# Designing a minibinder for a Morganellaceae integrase domain protein

The target is an integrase DNA-binding domain-containing protein from Morganellaceae.

Target sequence: MAITDSWLRSTNGKPQEKMVTKSDRDGLSVRVTPKGKIIFQLRYRWNGKGDRIDIGTYPVTSLKDTRDSVTFYRGELEQHRNPKIVKRVRKEFALRAVTVETLIRE

Starting binder sequence: HLSLEEKVEEVIEEMLELIKRMIEIAKNYNEEASKEYKKAASTLLKKAKELAEKDPFFKTILEEFMRLYGKLDEKIEEKAKAAQ

Modelled complex:
Amino acid sequence: MAITDSWLRSTNGKPQEKMVTKSDRDGLSVRVTPKGKIIFQLRYRWNGKGDRIDIGTYPVTSLKDTRDSVTFYRGELEQHRNPKIVKRVRKEFALRAVTVETLIRE
Amino acid sequence: HLSLEEKVEEVIEEMLELIKRMIEIAKNYNEEASKEYKKAASTLLKKAKELAEKDPFFKTILEEFMRLYGKLDEKIEEKAKAAQ
């Protein structure tokens, strides 16, 4: 059963009695917290073990952006690169880039 | 005897560490440290260029590293001239 923008809009911000998890294609899943916060995750297998990464939070991260990220990370998996490592490395370089920009402007 | 993947990860960690050191030098100029980072960068870049030909993901990381390195190197050189 696929996740839709309609479902996301109707679910966002709505209280849940318990955390809800809803699966989509290609390892994408949605976690809805009791307060209605919607978190996108990619679930995948690495060396025989299940693992997952957080992609973003709806609506700041749209369903379209999320699916584009899933496509990107699944391409990395096909080349035998761990999405968790790819995400970490991209984040670390991005943080350093921000620091460098601040330093250069001083 | 490291695999391509292991070599890439090792070089990425070296890149991140070098950028961190250069940021500290740009903040608190140190003449001895300013000589060391250039030698480390030269050695690192030789390994990185070989890997970039084999791994497209790593090639994008090398490009970002070169951009940050260039900006930091210029800033450190400015600090070195001001200290003379």
């Amino acid at each position: 059963m696929a996740i839709t923008d309609s479902w996301l809009r109707s679910t966002n911000g709505k209280p849940q009695e318990k955390m809800v998890t809803k699966s989509d294609r290609d390892g994408l899943s949605v976690r809805v917290t009791p307060k209605g916060k919607i978190i996108f995750q990619l679930r995948y297998r690495w060396n025989g073990k299940g693992d997952r990464i957080d992609i973003g939070t709806y609506p700041v991260t749209s369903l379209k952006d999320t699916r584009d990220s899933v496509t990107f990370y699944r391409g990395e998996l096909e080349q035998h690169r761990n999405p968790k490592i790819v995400k970490r490395v991209r984040k670390e370089f991005a943080l350093r880039a921000v620091t460098v920009e601040t330093l250069i402007r001083e | 005897h490291l695999s391509l993947e292991e070599k890439v990860e090792e070089v990425i960690e070296e890149m991140l560490e070098l950028i961190k050191r250069m940021i500290e030098i740009a903040k608190n100029y140190n003449e001895e440290a300013s000589k060391e980072y250039k030698k480390a960068a030269s050695t690192l870049l030789k390994k990185a260029k070989e890997l970039a030909e084999k791994d497209p993901f790593f090639k994008t990381i090398l490009e970002e590293f070169m951009r940050l390195y260039g900006k930091l190197d210029e800033k450190i050189e400015e600090k070195a001239k001001a200290a003379q």

All structures and binding effects here come from computation, not measurement.

## Design 1: I19E/K20Y/E64M

Under I19E/K20Y/E64M, predicted affinity goes down sharply. In the starting binder, helix 1's Ile19 rests against target Arg96, Lys20 grazes it, and helix 3's Glu64 leans on target Phe93. The variant cannot be placed reliably. Putting a charge where isoleucine packed may be costly, but the substitutions cannot be separated.

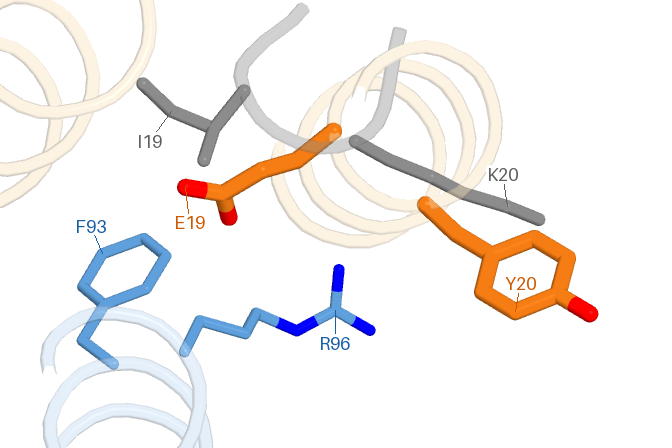
I19E and K20Y near target Phe93 and Arg96, with old side chains gray, new ones orange and target residues blue. In every panel, a dashed line is a polar contact in that particular model; the text goes by what most predictions agree on, which may be fewer bonds.

## Design 2: E5Q/D55E/K75H

The E5Q/D55E/K75H variant shows a predicted affinity loss. Binder position 5 stays peripheral, and the loop's Glu55 keeps the salt bridge to target Arg81. In helix 3, His75 still meets target Ile104 but loses lysine's hydrogen bond to the target's Glu106 backbone, perhaps through shorter reach.

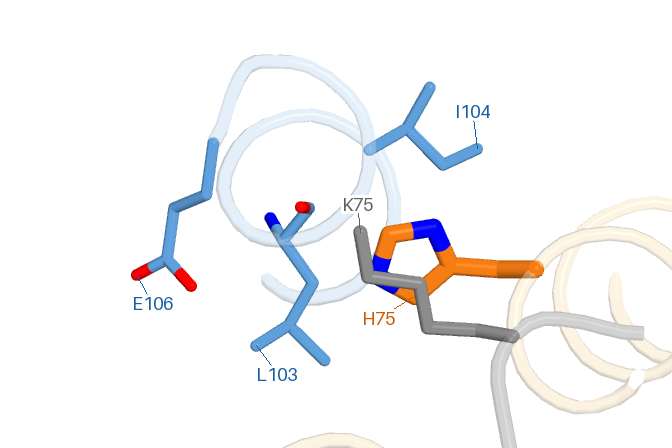
K75H beside target Leu103, Ile104 and Glu106.

## Design 3: L16N/D55E/K71Y

For L16N/D55E/K71Y, the computed effect on binding is strongly unfavorable. The parent's Leu16 nestles among target Glu92, Phe93 and Arg96, while its Lys71 pairs with target Glu101. No dependable complex emerges. Polar asparagine probably suits leucine's site poorly, and tyrosine lacks lysine's charge.

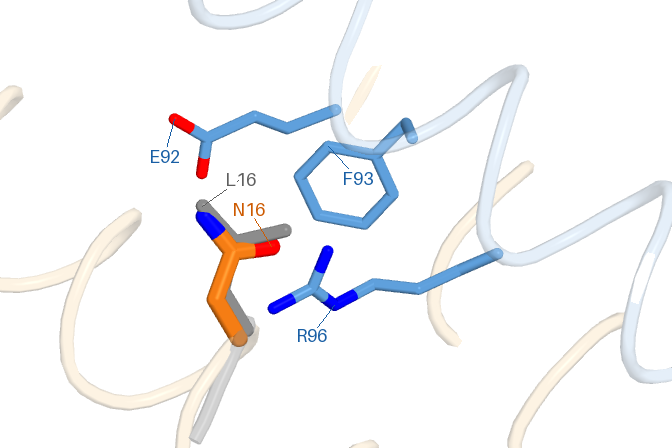
L16N, laid onto the earlier design's pose, near target Glu92, Phe93 and Arg96.

## Design 4: L16M/K27P/I61V

All told, the L16M/K27P/I61V variant is predicted to bind much more weakly. Its placement is uncertain. Binder Lys27 only brushed target Leu103, but proline lacks a backbone NH and could disrupt helix 1. The other substitutions reshape binder Leu16 and shorten binder Ile61, both neighbors of target Phe93.

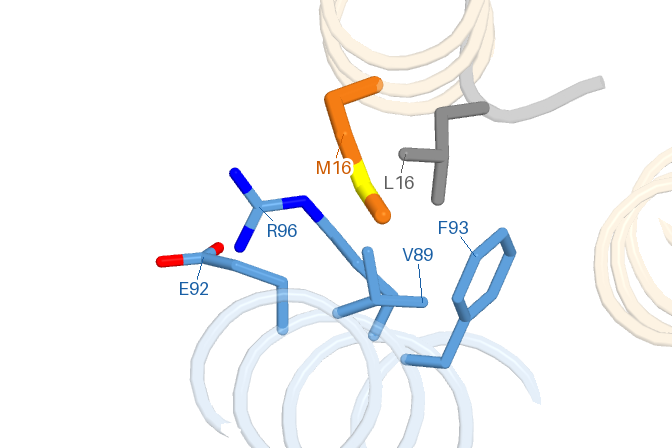
L16M among target Val89, Glu92, Phe93 and Arg96.

## Design 5: E5M/T60E/I61M

Where E5M/T60E/I61M is made, modelled affinity climbs. Binder Met5 lies against target Arg81, whereas glutamate hardly reached the target. In helix 3, previously unengaged position 60 forms a salt bridge with target Arg90. Binder Met61 keeps isoleucine's contacts with target Val89 and Phe93 and also reaches Arg90. Both added packing and charge pairing may help. This becomes the parent sequence.

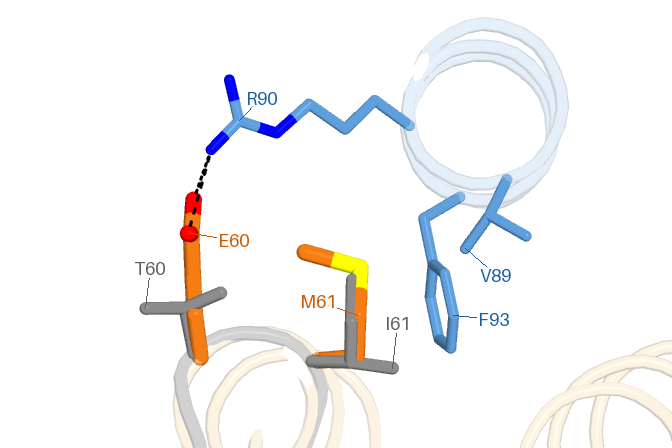
I61M and T60E beside target Val89, Arg90 and Phe93.

## Design 6: K47E/F57L/M61L

Under K47E/F57L/M61L, predicted affinity goes down. Binder position 47, in helix 2, makes no lasting contact either way. In helix 3, Phe57 spanned target Arg81, Val86, Val89 and Arg90, but leucine retains only Arg81. Binder Leu61 and Glu60 also lose target Arg90. The broad aromatic ring seems hard to replace.

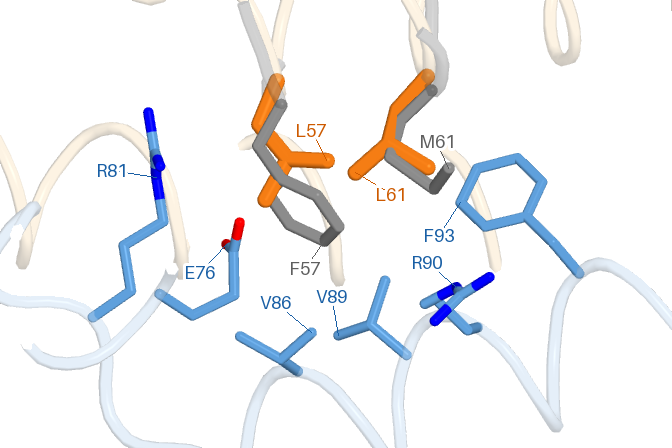
F57L and M61L near target Arg81, Val86, Val89, Arg90 and Phe93.

## Design 7: F57L/M61L/K71L

The F57L/M61L/K71L variant gives a predicted loss in affinity. Binder Leu57 again reaches only target Arg81, and Leu61 only target Phe93. Binder Leu71 preserves packing against target Val100 and Ile104 but surrenders the Glu101 salt bridge, which binder Arg67 takes up. That exchange apparently cannot offset the thinner packing.

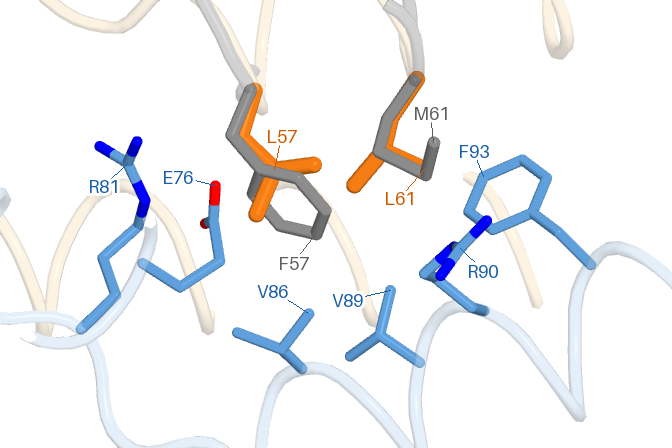
F57L and M61L with target Arg81, Val86, Val89, Arg90 and Phe93.

## Design 8: I23P/M61K/R67H

The modelled effect of I23P/M61K/R67H on binding is highly unfavorable. Binder Pro23 keeps target Val100 and Leu103 but loses isoleucine's contacts with Arg96 and Thr99, and may distort helix 1. Binder Lys61 brings a charge beside hydrophobic target Val89 and Phe93. Binder His67 gains a hydrogen bond to target Glu101, seemingly too little compensation.

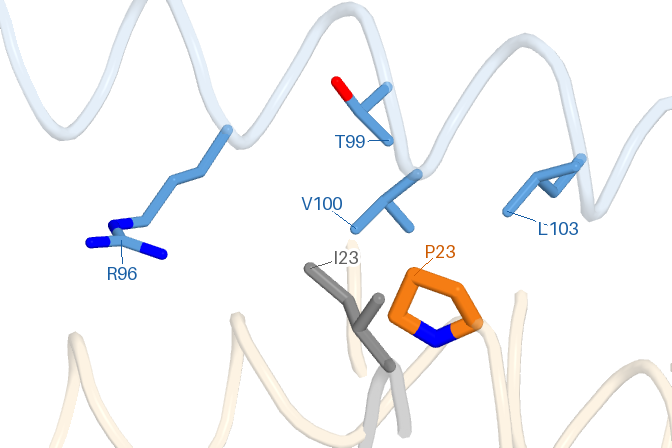
I23P near target Arg96, Thr99, Val100 and Leu103.

## Design 9: E9S/E13D/E64P

Overall, the E9S/E13D/E64P variant is expected to bind more weakly. In helix 1, Asp13 preserves the salt bridge to target Arg88, but short Ser9 loses glutamate's contact with target Ile85. Binder Pro64 gives up target Phe93 and may strain helix 3. The glutamates' carbon stems probably supplied useful packing.

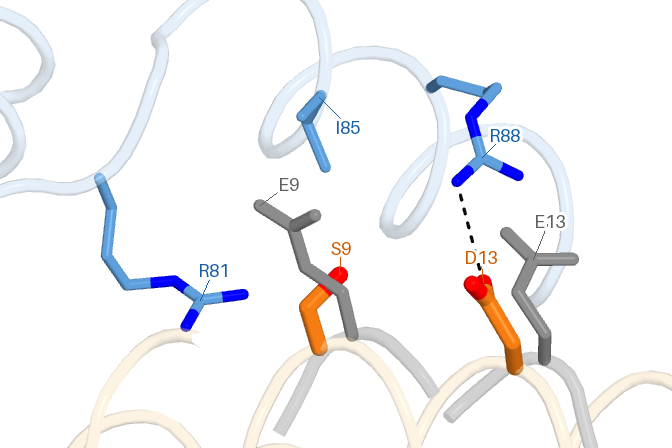
E13D and E9S near target Arg81, Ile85 and Arg88.

## Design 10: L16F/F65Y/L68M

Where L16F/F65Y/L68M is made, predicted affinity slips. Binder Phe16 trades target Glu92 for Val100, while Tyr65 only skims target Phe93, which phenylalanine pressed against. In helix 3, Met68 keeps target Ala97 and Val100 but loses Arg96. All remain largely hydrophobic, suggesting that shape matters too.

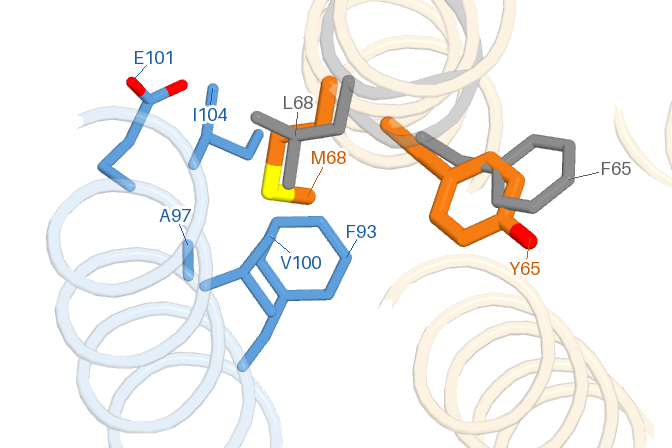
L68M and F65Y near target Phe93, Ala97 and Val100, with the old binder laid onto the new pose.

## Design 11: I23F/L68W/K75H

Under I23F/L68W/K75H, computed affinity goes down steeply. The parent's Ile23 and Leu68 both contact target Arg96 and Val100, while its Lys75 is now marginal. The variant has no trustworthy binding arrangement, possibly because the aromatic rings crowd a surface that suited smaller side chains.

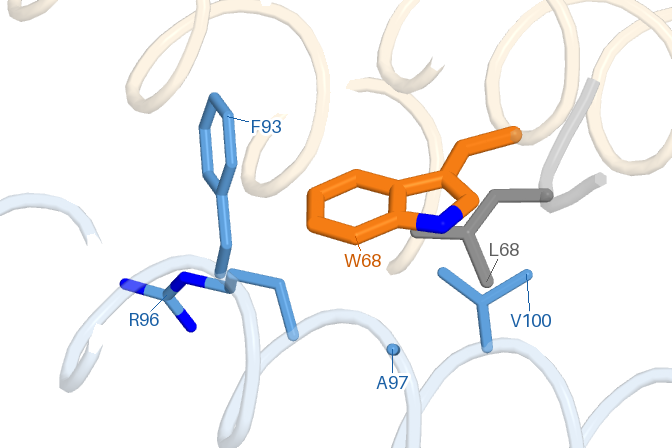
L68W near target Phe93, Arg96, Ala97 and Val100.

## Design 12: M15W/K20L/L68Y

The M15W/K20L/L68Y variant suffers a large predicted affinity loss. The parent's Met15 lies against target Phe93, and its Leu68 covers target Ala97, while Lys20 is peripheral. Docking is again uncertain. Added bulk at binder positions 15 and 68 could keep the helices from settling against the target.

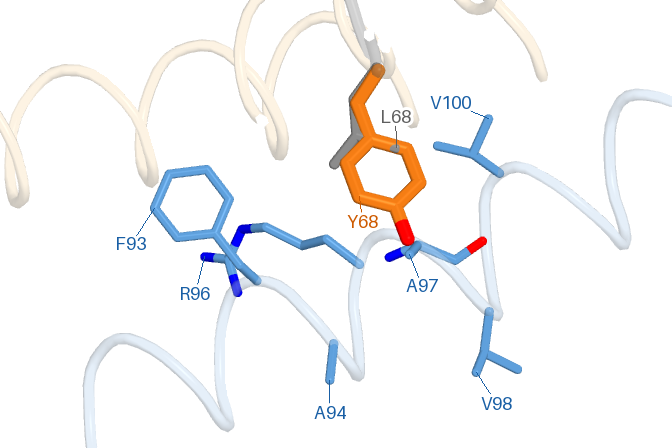
L68Y, laid onto the earlier design's pose, near target Phe93, Arg96, Ala97 and Val100.

## Design 13: E9Q/R67K/L68N

For E9Q/R67K/L68N, the predicted effect on binding is unfavorable. Binder Gln9 loosens its hold on target Ile85, and Lys67 loses arginine's faint contacts. Binder Asn68 loses target Arg96 and sets a polar amide against target Ala97 and Val100, which plausibly prefer leucine's hydrocarbon.

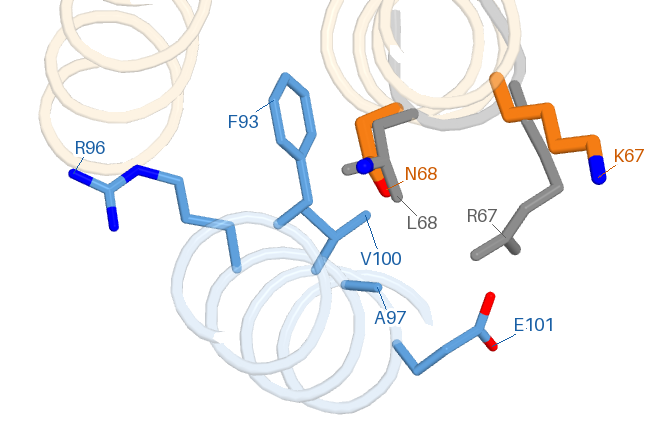
L68N and R67K near target Arg96, Ala97, Val100 and Glu101.

## Design 14: E9Q/L16A/K71P

All told, the E9Q/L16A/K71P variant is modelled to bind far more weakly. Here binder Gln9 keeps target Ile85. Binder Ala16 touches target Val89 but abandons Glu92, Phe93 and Arg96, probably leaving a gap. Binder Pro71 loses target Val100 and the Glu101 salt bridge, and may bend helix 3.

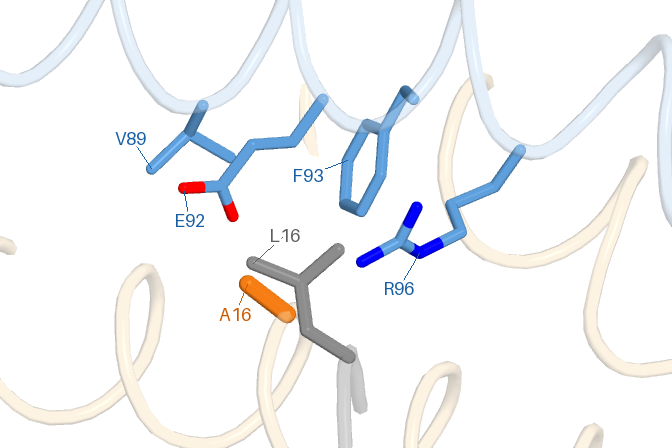
L16A near target Val89, Glu92, Phe93 and Arg96.

## Design 15: I12A/K20D/M61L

Where I12A/K20D/M61L is made, predicted affinity climbs. In helix 1, Asp20 forms a salt bridge with target Arg96, replacing a like-charged lysine. Binder Ala12 still touches target Val89, and its smaller size may let the helix settle: binder Met5 gains target Ile85, and Glu9 pairs with target Arg88.

Binder Leu61 keeps target Val89 and Phe93, although both it and Glu60 lose Arg90. M61L also appeared in designs 6 and 7, so it is tolerable in some company. No substitution can be credited alone, and all pass into the new parent sequence.

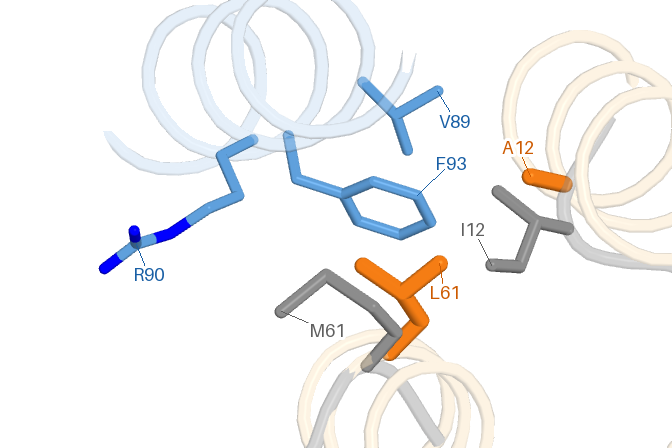
M61L and I12A beside target Val89, Arg90 and Phe93.

## Design 16: K7Q/K49E/F57L

Under K7Q/K49E/F57L, predicted affinity goes down sharply. Binder positions 7 and 49 make no lasting target contact before or after. Binder Leu57 keeps target Arg81 and Val86 but loses Val89 and Arg90. That lost coverage is the likeliest cause, though indirect effects of the charge changes remain possible.

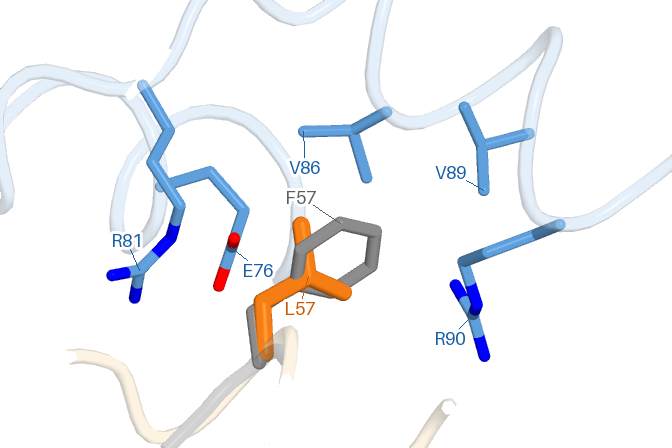
F57L near target Arg81, Val86, Val89 and Arg90.

## The resulting binder

Design 15 is the best overall, with a confidently modelled interface and much stronger predicted binding than the start. It differs from the start by E5M/I12A/K20D/T60E/I61L.

Final binder sequence: HLSLMEKVEEVAEEMLELIDRMIEIAKNYNEEASKEYKKAASTLLKKAKELAEKDPFFKELLEEFMRLYGKLDEKIEEKAKAAQ

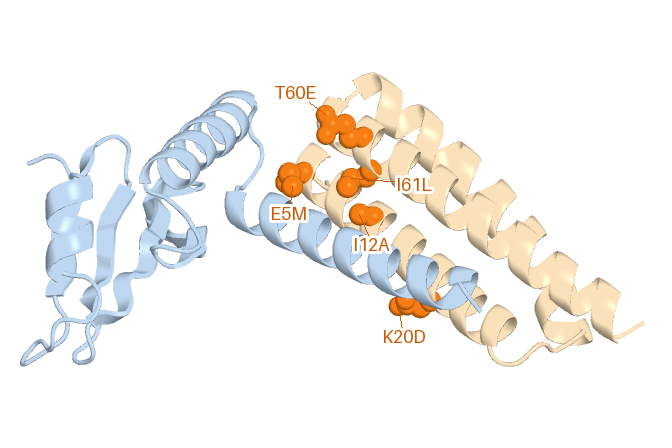
The whole final complex, with the target pale blue, the binder pale orange and side chains that differ from the start as orange spheres.

## What this target wants

The predictions favor hydrophobic side chains from binder helices 1 and 3 along the target's helical stretch from Ile85 to Ile104. Binder Met15, Leu16 and either leucine or methionine at 61 surround target Phe93, while binder Ile23 and Leu68 cover target Val100. Binder Phe57 spreads its ring from target Arg81 to Arg90, and alanine suffices at binder position 12.

They also favor acidic partners for the target's arginines: binder Asp55 for Arg81, Glu9 and Glu13 for Arg88, and Asp20 for Arg96. Binder Lys71 and Lys75 supply long side chains that reach target Ile104.

Because substitutions always came in groups, the cautions are inferences. The predictions disfavor proline in the contacting helices, leucine at binder position 57, polar or aromatic replacements for binder Leu16 and Leu68, and alanine at 16.